Interviewer: The target is an AAA family ATPase from Actinomycetota, possibly one domain of it: MFAVVITGPPGAGKRSVLTALADALSDDDIAHASVEIETLVWTHPAVTDAQWMRHAQATCELHREAGHRLLLVAQTLETDDDVAQLLAALRADEHLLVRLEAQPATLSERIVKREPASWSRLPGLVEHAQELATTMPALGGVDLIISTEGECADDVAARIRAARPDRFARAGS

The starting binder is a nanobody, numbered sequentially along its chain: QVQLQESGGGLVQAGGSLRLSCAASGSTSGISLMGWYRQAPGKQREFVAISVRGINIYAGSVKGRFTISRDNAKNTVYLQMNSLEPEDTAVYYCNVLKDDRAYWGQGTQVTVSA

Predicted complex (target, then binder):
Amino acid sequence: MFAVVITGPPGAGKRSVLTALADALSDDDIAHASVEIETLVWTHPAVTDAQWMRHAQATCELHREAGHRLLLVAQTLETDDDVAQLLAALRADEHLLVRLEAQPATLSERIVKREPASWSRLPGLVEHAQELATTMPALGGVDLIISTEGECADDVAARIRAARPDRFARAGS
Amino acid sequence: QVQLQESGGGLVQAGGSLRLSCAASGSTSGISLMGWYRQAPGKQREFVAISVRGINIYAGSVKGRFTISRDNAKNTVYLQMNSLEPEDTAVYYCNVLKDDRAYWGQGTQVTVSA
Repeated sequence: MFAVVITGPPGAGKRSVLTALADALSDDDIAHASVEIETLVWTHPAVTDAQWMRHAQATCELHREAGHRLLLVAQTLETDDDVAQLLAALRADEHLLVRLEAQPATLSERIVKREPASWSRLPGLVEHAQELATTMPALGGVDLIISTEGECADDVAARIRAARPDRFARAGS
Repeated sequence: QVQLQESGGGLVQAGGSLRLSCAASGSTSGISLMGWYRQAPGKQREFVAISVRGINIYAGSVKGRFTISRDNAKNTVYLQMNSLEPEDTAVYYCNVLKDDRAYWGQGTQVTVSA
């Protein structure tokens, strides 16, 4: 199994790029599975790290059992430990780690546009995205860094495909 | 194509107040966000406050003490800073997002003495 892992701070465009990449692969009849880890663990109270990893591992195993060999994953990974934990949970033979970025103001605007204005955690999410914009550039093991500033998701997805054209071929590659 | 002019910085004693202003000029259509960041010596630039889509958002460290406001007719953003502490000492930068492009002011020094 080959895994494409798309990370970045909140507001960087991870979901849009994941969707654009998945849609492009579907249009080309290329077998794949897509996982946005955040949707697996949308819980109250919040899951623990151990529960988070168990959900990721179980979902990836189900797709592997179904015969999928290309997995697209989106997740905010804040630290090297988060990266290591996710990669361990996926158990892929090889991966491409993509870090999306944008200017702090752009992250803030995107978050405010997408979230309900009355949501009590909105200011905290914006502040956290600001912090991650300064700390995530230090993540190790990043294979590809792409700014989404002024870019459409289709163009970003095309750049990801171009990084490993050998891995985005029809099923049986 | 956007020029930013900051003003209102200076020296003030702890507990005092300052009001920062930033006027945007030039090609100002499409401004979606105006805000303030600050950088203290030896630290990374940090978020202070932004005004976007009618919503004001503050860093936790300034909440309740600082108030951002915006005059859309003048393309000007203000930062009212009350109950200033020595830890607020920094260069304060105006930030504007226009058509998905960020613009930064030159910065204005705020110094809060004990």

Where does it sit?

Designer: On a mostly helical surface spanning target Gln103 to Gln130. The nanobody's CDR1 and CDR3 lie around target Ala105 and Glu109, CDR2 reaches Val112 and its surroundings, and the framework meets Glu127 and Gln130. All structures and outcomes here are computed predictions, untested by experiment.

Interviewer: Each candidate is compared with the parent, the best design so far. First is Ile55 to Ser in CDR2, where isoleucine rests on target Ala117. How would you characterise the effect?

Designer: Unfavourable: predicted binding suffers. Serine only grazes target Val112, and is probably too short and polar to cover Ala117.

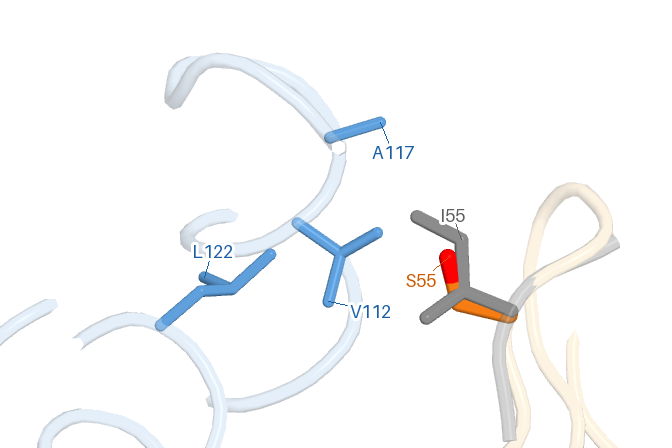
Ile55 to Ser near target Val112, Ala117 and Leu122, with the old side chain gray, the new one orange and target residues blue. Dashes in these pictures mark polar contacts in a single prediction; some don't hold up in repeat predictions, and the text doesn't count them.

Interviewer: Next, Ile55 to Glu, with Arg101 to Asn in CDR3. The arginine just brushes target Glu149. Is binding up, down or flat?

Designer: Down, in the prediction. Glu55 skims target Val112 and Ala117, and Asn101 has no lasting contact. Either could be responsible, though both polar replacements at 55 give up the packing on Ala117.

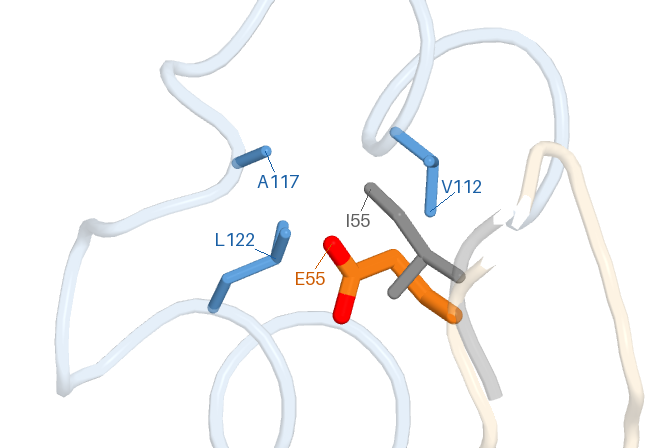
Ile55 to Glu near target Val112, Ala117 and Leu122.

Interviewer: Ala102 to Asn changes a CDR3 residue lying against target Gln103. Does this candidate bind more or less avidly?

Designer: More avidly, as modelled, so it becomes the parent. Asparagine keeps that contact and hydrogen bonds to target Thr106 and Glu149, which alanine's methyl cannot do. That seems to outweigh binder Leu97 slipping off target Ala105.

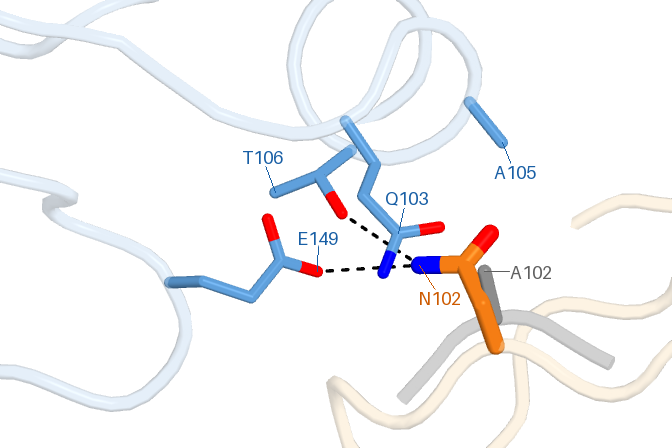
Ala102 to Asn with target Gln103, Ala105, Thr106 and Glu149.

Interviewer: Now Val52 to Lys and Ile57 to Met, both in CDR2. Valine contacts target Glu109 and Val112, and isoleucine covers Pro123 and Val126. What does the pair do?

Designer: It greatly weakens predicted binding. No reliable pose emerges, so there are no contacts to explain it. Long, flexible side chains may fit poorly where compact, branched ones sat.

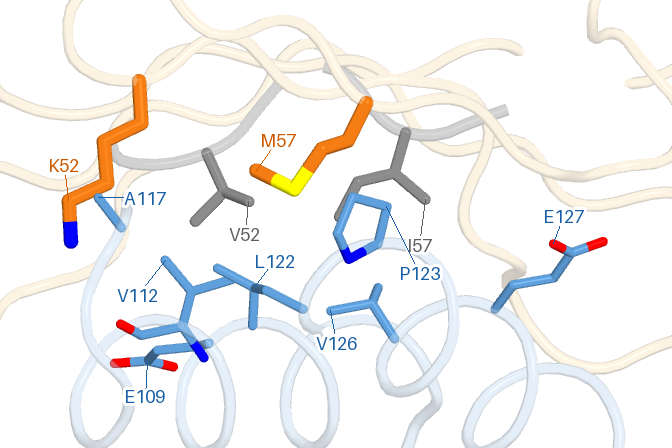
Val52 to Lys and Ile57 to Met near target Glu109, Val112, Pro123 and Val126.

Interviewer: Arg53 in CDR2 lies across target Val112 and Lys113. What does Arg53 to Gly do to affinity?

Designer: It reduces the computed affinity. Glycine hardly reaches Val112 and leaves Lys113 uncovered. Binder Ser32 gains a hydrogen bond to target Glu109, and Ile55 meets Leu122, but these apparently cannot make up for the missing side chain.

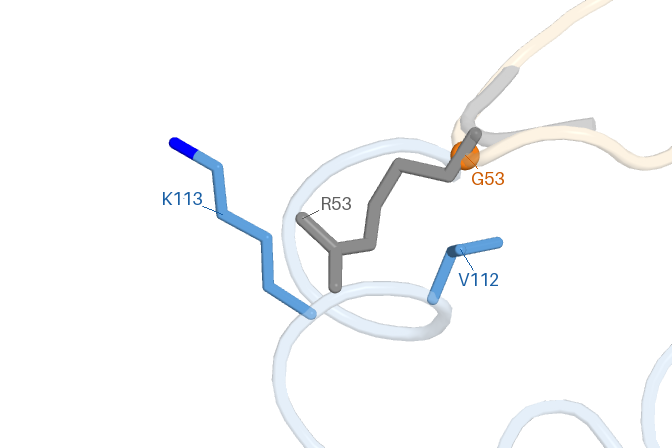
Arg53 to Gly beside target Val112 and Lys113.

Interviewer: Ile50 in CDR2 makes only glancing contact with target Ser108, Val126 and Gln130. Characterise Ile50 to Asn.

Designer: Neutral: predicted binding is about the same, and the parent stays. Asparagine hydrogen bonds to Ser108, a gain perhaps offset by the cost of taking a polar group out of water.

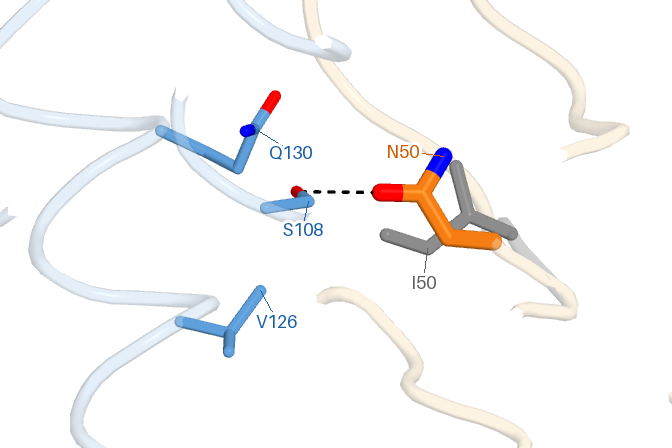
Ile50 to Asn with target Ser108, Val126 and Gln130.

Interviewer: Take Leu33 to Trp with Val52 to Trp. Leu33, in CDR1, sits on target Ala105, and Val52 on Glu109 and Val112. Up, down or flat?

Designer: Far down, by prediction, with no dependable placement of the nanobody. The large rings plausibly crowd the helix, but I cannot say which matters more.

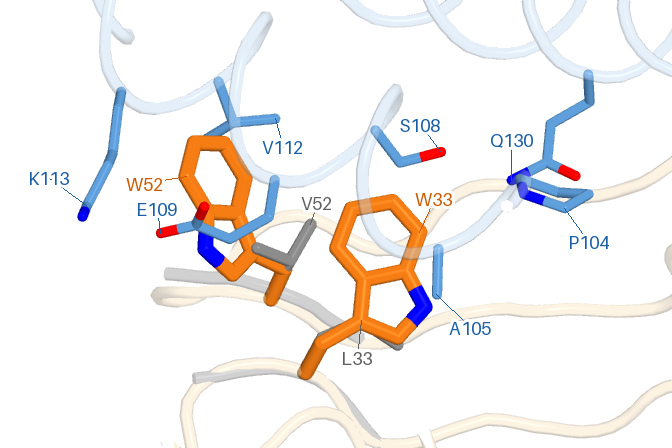
Leu33 to Trp and Val52 to Trp, laid onto the parent's pose near target Ala105, Ser108, Glu109 and Val112.

Interviewer: Then Arg53 to Lys with Ile57 to Leu, at the contacts with target Val112 and Lys113, and Pro123 and Val126, respectively. More or less avid?

Designer: Less avid, as computed. Leucine keeps isoleucine's partners, while lysine holds Val112 but loses Lys113. Binder Ser32 trades packing on target Glu109 for a hydrogen bond. Reduced coverage at 53 could explain it, as could leucine's different shape.

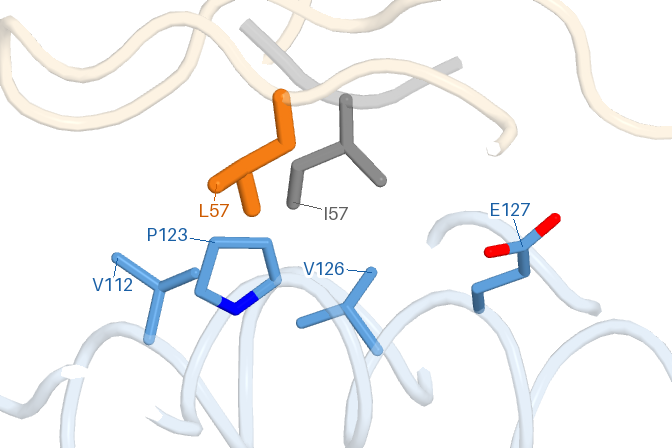
Ile57 to Leu near target Val112, Pro123, Val126 and Glu127.

Interviewer: What does Leu33 to Tyr do on its own, at the contact with target Ala105?

Designer: It weakens modelled binding. Tyrosine touches both Ala105 and Ser108, binder Leu97 regains Ala105, and Ser32 again swaps packing for a hydrogen bond. These contacts don't explain the loss; the ring may simply fit less comfortably.

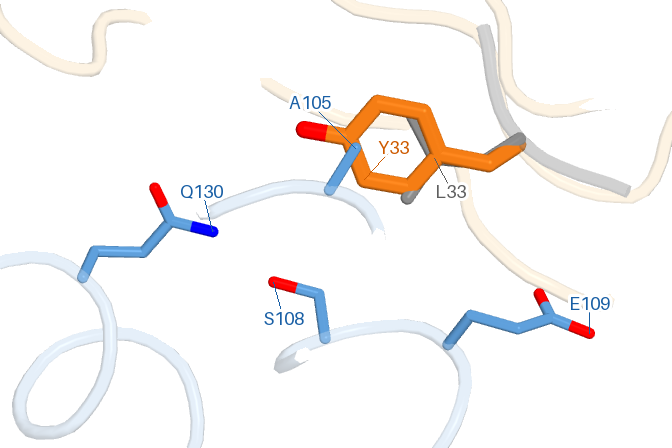
Leu33 to Tyr with target Ala105, Ser108, Glu109 and Gln130.

Interviewer: Leu97 in CDR3 leans on target Glu109. What does Leu97 to Thr do to affinity?

Designer: It sharply reduces predicted affinity. Threonine still touches Glu109, but binder Val52 no longer does. New contacts appear, including a salt bridge from binder Asp100 to target Arg110, so the size of the drop is hard to explain. I suspect threonine offers too little nonpolar bulk.

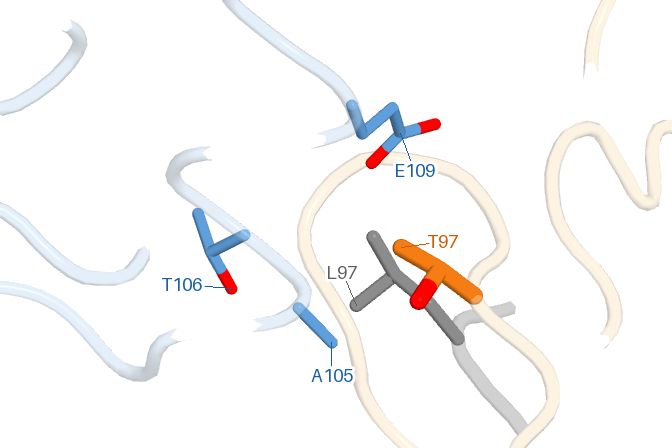
Leu97 to Thr beside target Ala105, Thr106 and Glu109.

Interviewer: Now Ile50 to Gln with Leu97 to Ile. Ile50 is only loosely engaged near target Ser108, and Leu97 is against Glu109. How would you characterise this candidate?

Designer: Favourable: predicted binding improves, and both replacements enter the parent. Gln50 hydrogen bonds to Ser108, and Ile97 spans Ala105 and Glu109. Binder Asp100 forms a salt bridge with target Lys113, and Ser32 hydrogen bonds to Glu109, though it and Val52 stop packing there. Polar pairing and a snugger fit may both help, but neither replacement is tested alone.

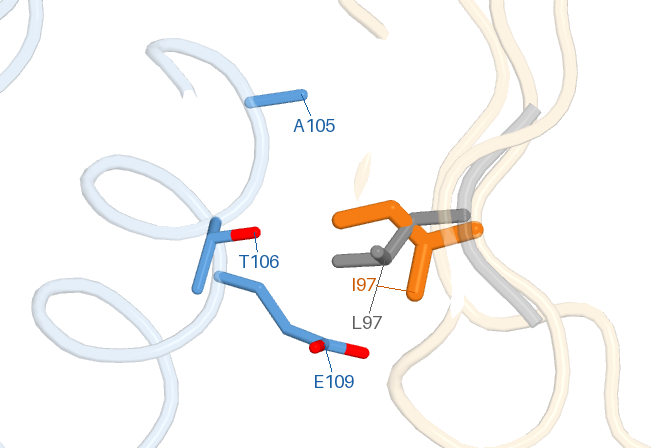
Leu97 to Ile beside target Ala105, Thr106 and Glu109.

Interviewer: Next are Leu33 to Ser and Ile97 to Val. Both old residues touch target Ala105, and Ile97 also meets Glu109. Up, down or flat?

Designer: Steeply down, in the model. Valine keeps its partners, but serine makes no stable contact. Binder Tyr37 and Gly60 lose their hydrogen bonds to target Gln130 and Glu127, and Ile57 leaves Pro123. Shrinking both side chains seems to let the nanobody shift.

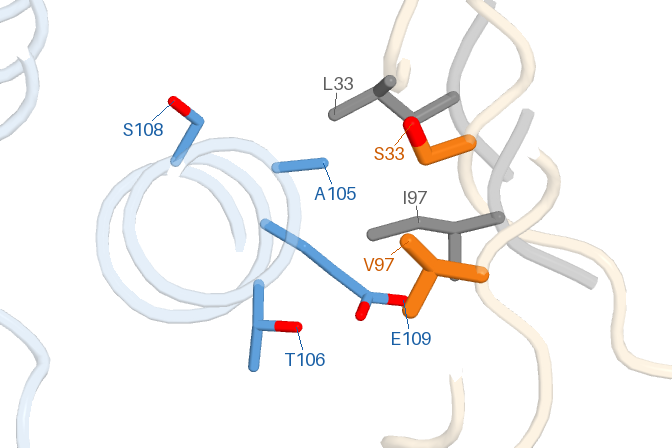
Leu33 to Ser and Ile97 to Val near target Ala105, Thr106, Ser108 and Glu109.

Interviewer: Ile57 to Tyr comes with Ile97 to Lys. One isoleucine covers target Pro123 and Val126, the other Ala105 and Glu109. More or less avid?

Designer: Much less avid, by prediction, and the pose is too uncertain to read. Tyrosine may be too bulky, or lysine's charge may be unwelcome over Ala105, even with a glutamate nearby.

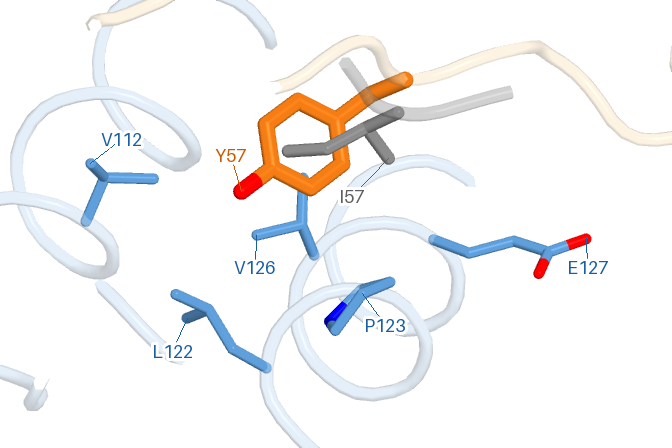
Ile57 to Tyr near target Val112, Leu122, Pro123, Val126 and Glu127.

Interviewer: What do Gln50 to Leu and Asn102 to Tyr do? Gln50 hydrogen bonds to target Ser108, while Asn102 touches Gln103 and bonds to Thr106 and Glu149.

Designer: They severely weaken computed binding, leaving no trustworthy pose. Earlier parents manage with nonpolar isoleucine at 50, so I suspect the large ring replacing asparagine, although the pair cannot be separated.

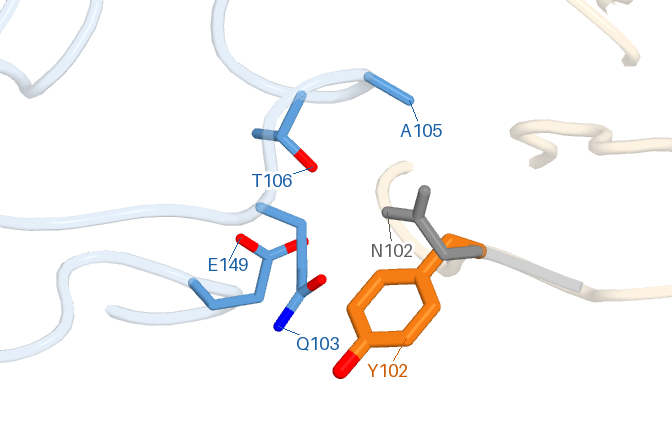
Asn102 to Tyr near target Gln103, Ala105, Thr106 and Glu149.

Interviewer: Consider Arg53 to Tyr with Ala59 to Ser, both in CDR2. In this parent, arginine rests on target Val112, and alanine brushes Glu127. What happens to affinity?

Designer: Predicted affinity rises, and both are carried forward. Tyrosine lies across target Glu109, Val112 and Lys113 and hydrogen bonds to Glu109, while serine still only brushes Glu127. Binder Ser32 packs against Glu109 again, and Asp100 loses its salt bridge. The broad ring and its hydroxyl are the likelier explanation, but a contribution from serine remains possible.

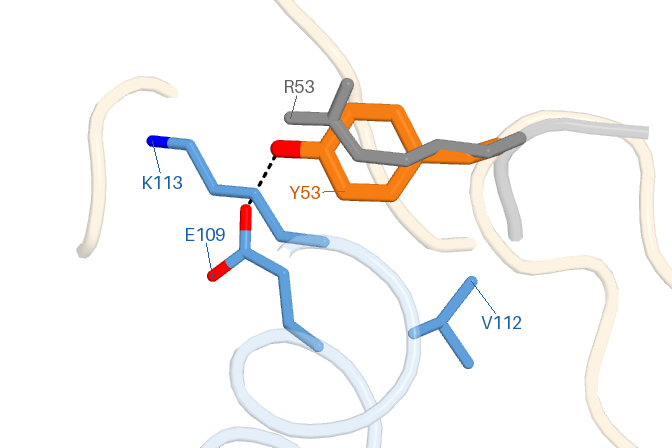
Arg53 to Tyr with target Glu109, Val112 and Lys113.

Interviewer: Which design is best overall?

Designer: That last candidate, which combines Gln50, Tyr53, Ser59, Ile97 and Asn102. It has a confidently modelled interface and is predicted to bind far better than the start. Its sequence is: QVQLQESGGGLVQAGGSLRLSCAASGSTSGISLMGWYRQAPGKQREFVAQSVYGINIYSGSVKGRFTISRDNAKNTVYLQMNSLEPEDTAVYYCNVIKDDRNYWGQGTQVTVSA

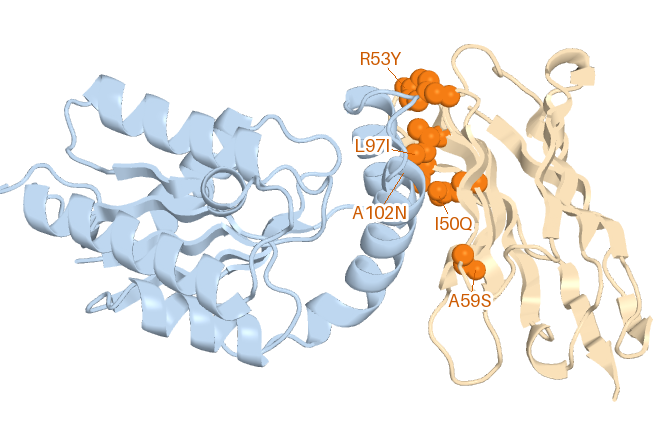
The final complex, with the target pale blue, the binder pale orange and side chains that differ from the start as orange spheres.

Interviewer: What does this target want from a binder?

Designer: The predictions favour medium-sized aliphatic side chains on its nonpolar patches: Leu33 and Ile97 over target Ala105, Val52 on Val112, Ile55 on Ala117, and Ile57 on Pro123 and Val126.

Around these they favour hydrogen bonding, most clearly from Asn102 to target Thr106 and Glu149. Tyr53 at Glu109 and Gln50 at Ser108 belong to favoured pairs, though a bond to Ser108 alone brings no clear gain. Framework Tyr37, Phe47, Gly60 and Lys63, never varied, hold the edge at target Gln130 and Glu127.

They disfavour small or polar residues at 55 and 97, glycine at 53 and tyrosine at 33. Large rings at 52, 57 or 102, and lysine at 52 or 97, also look risky, although that evidence comes only from paired replacements.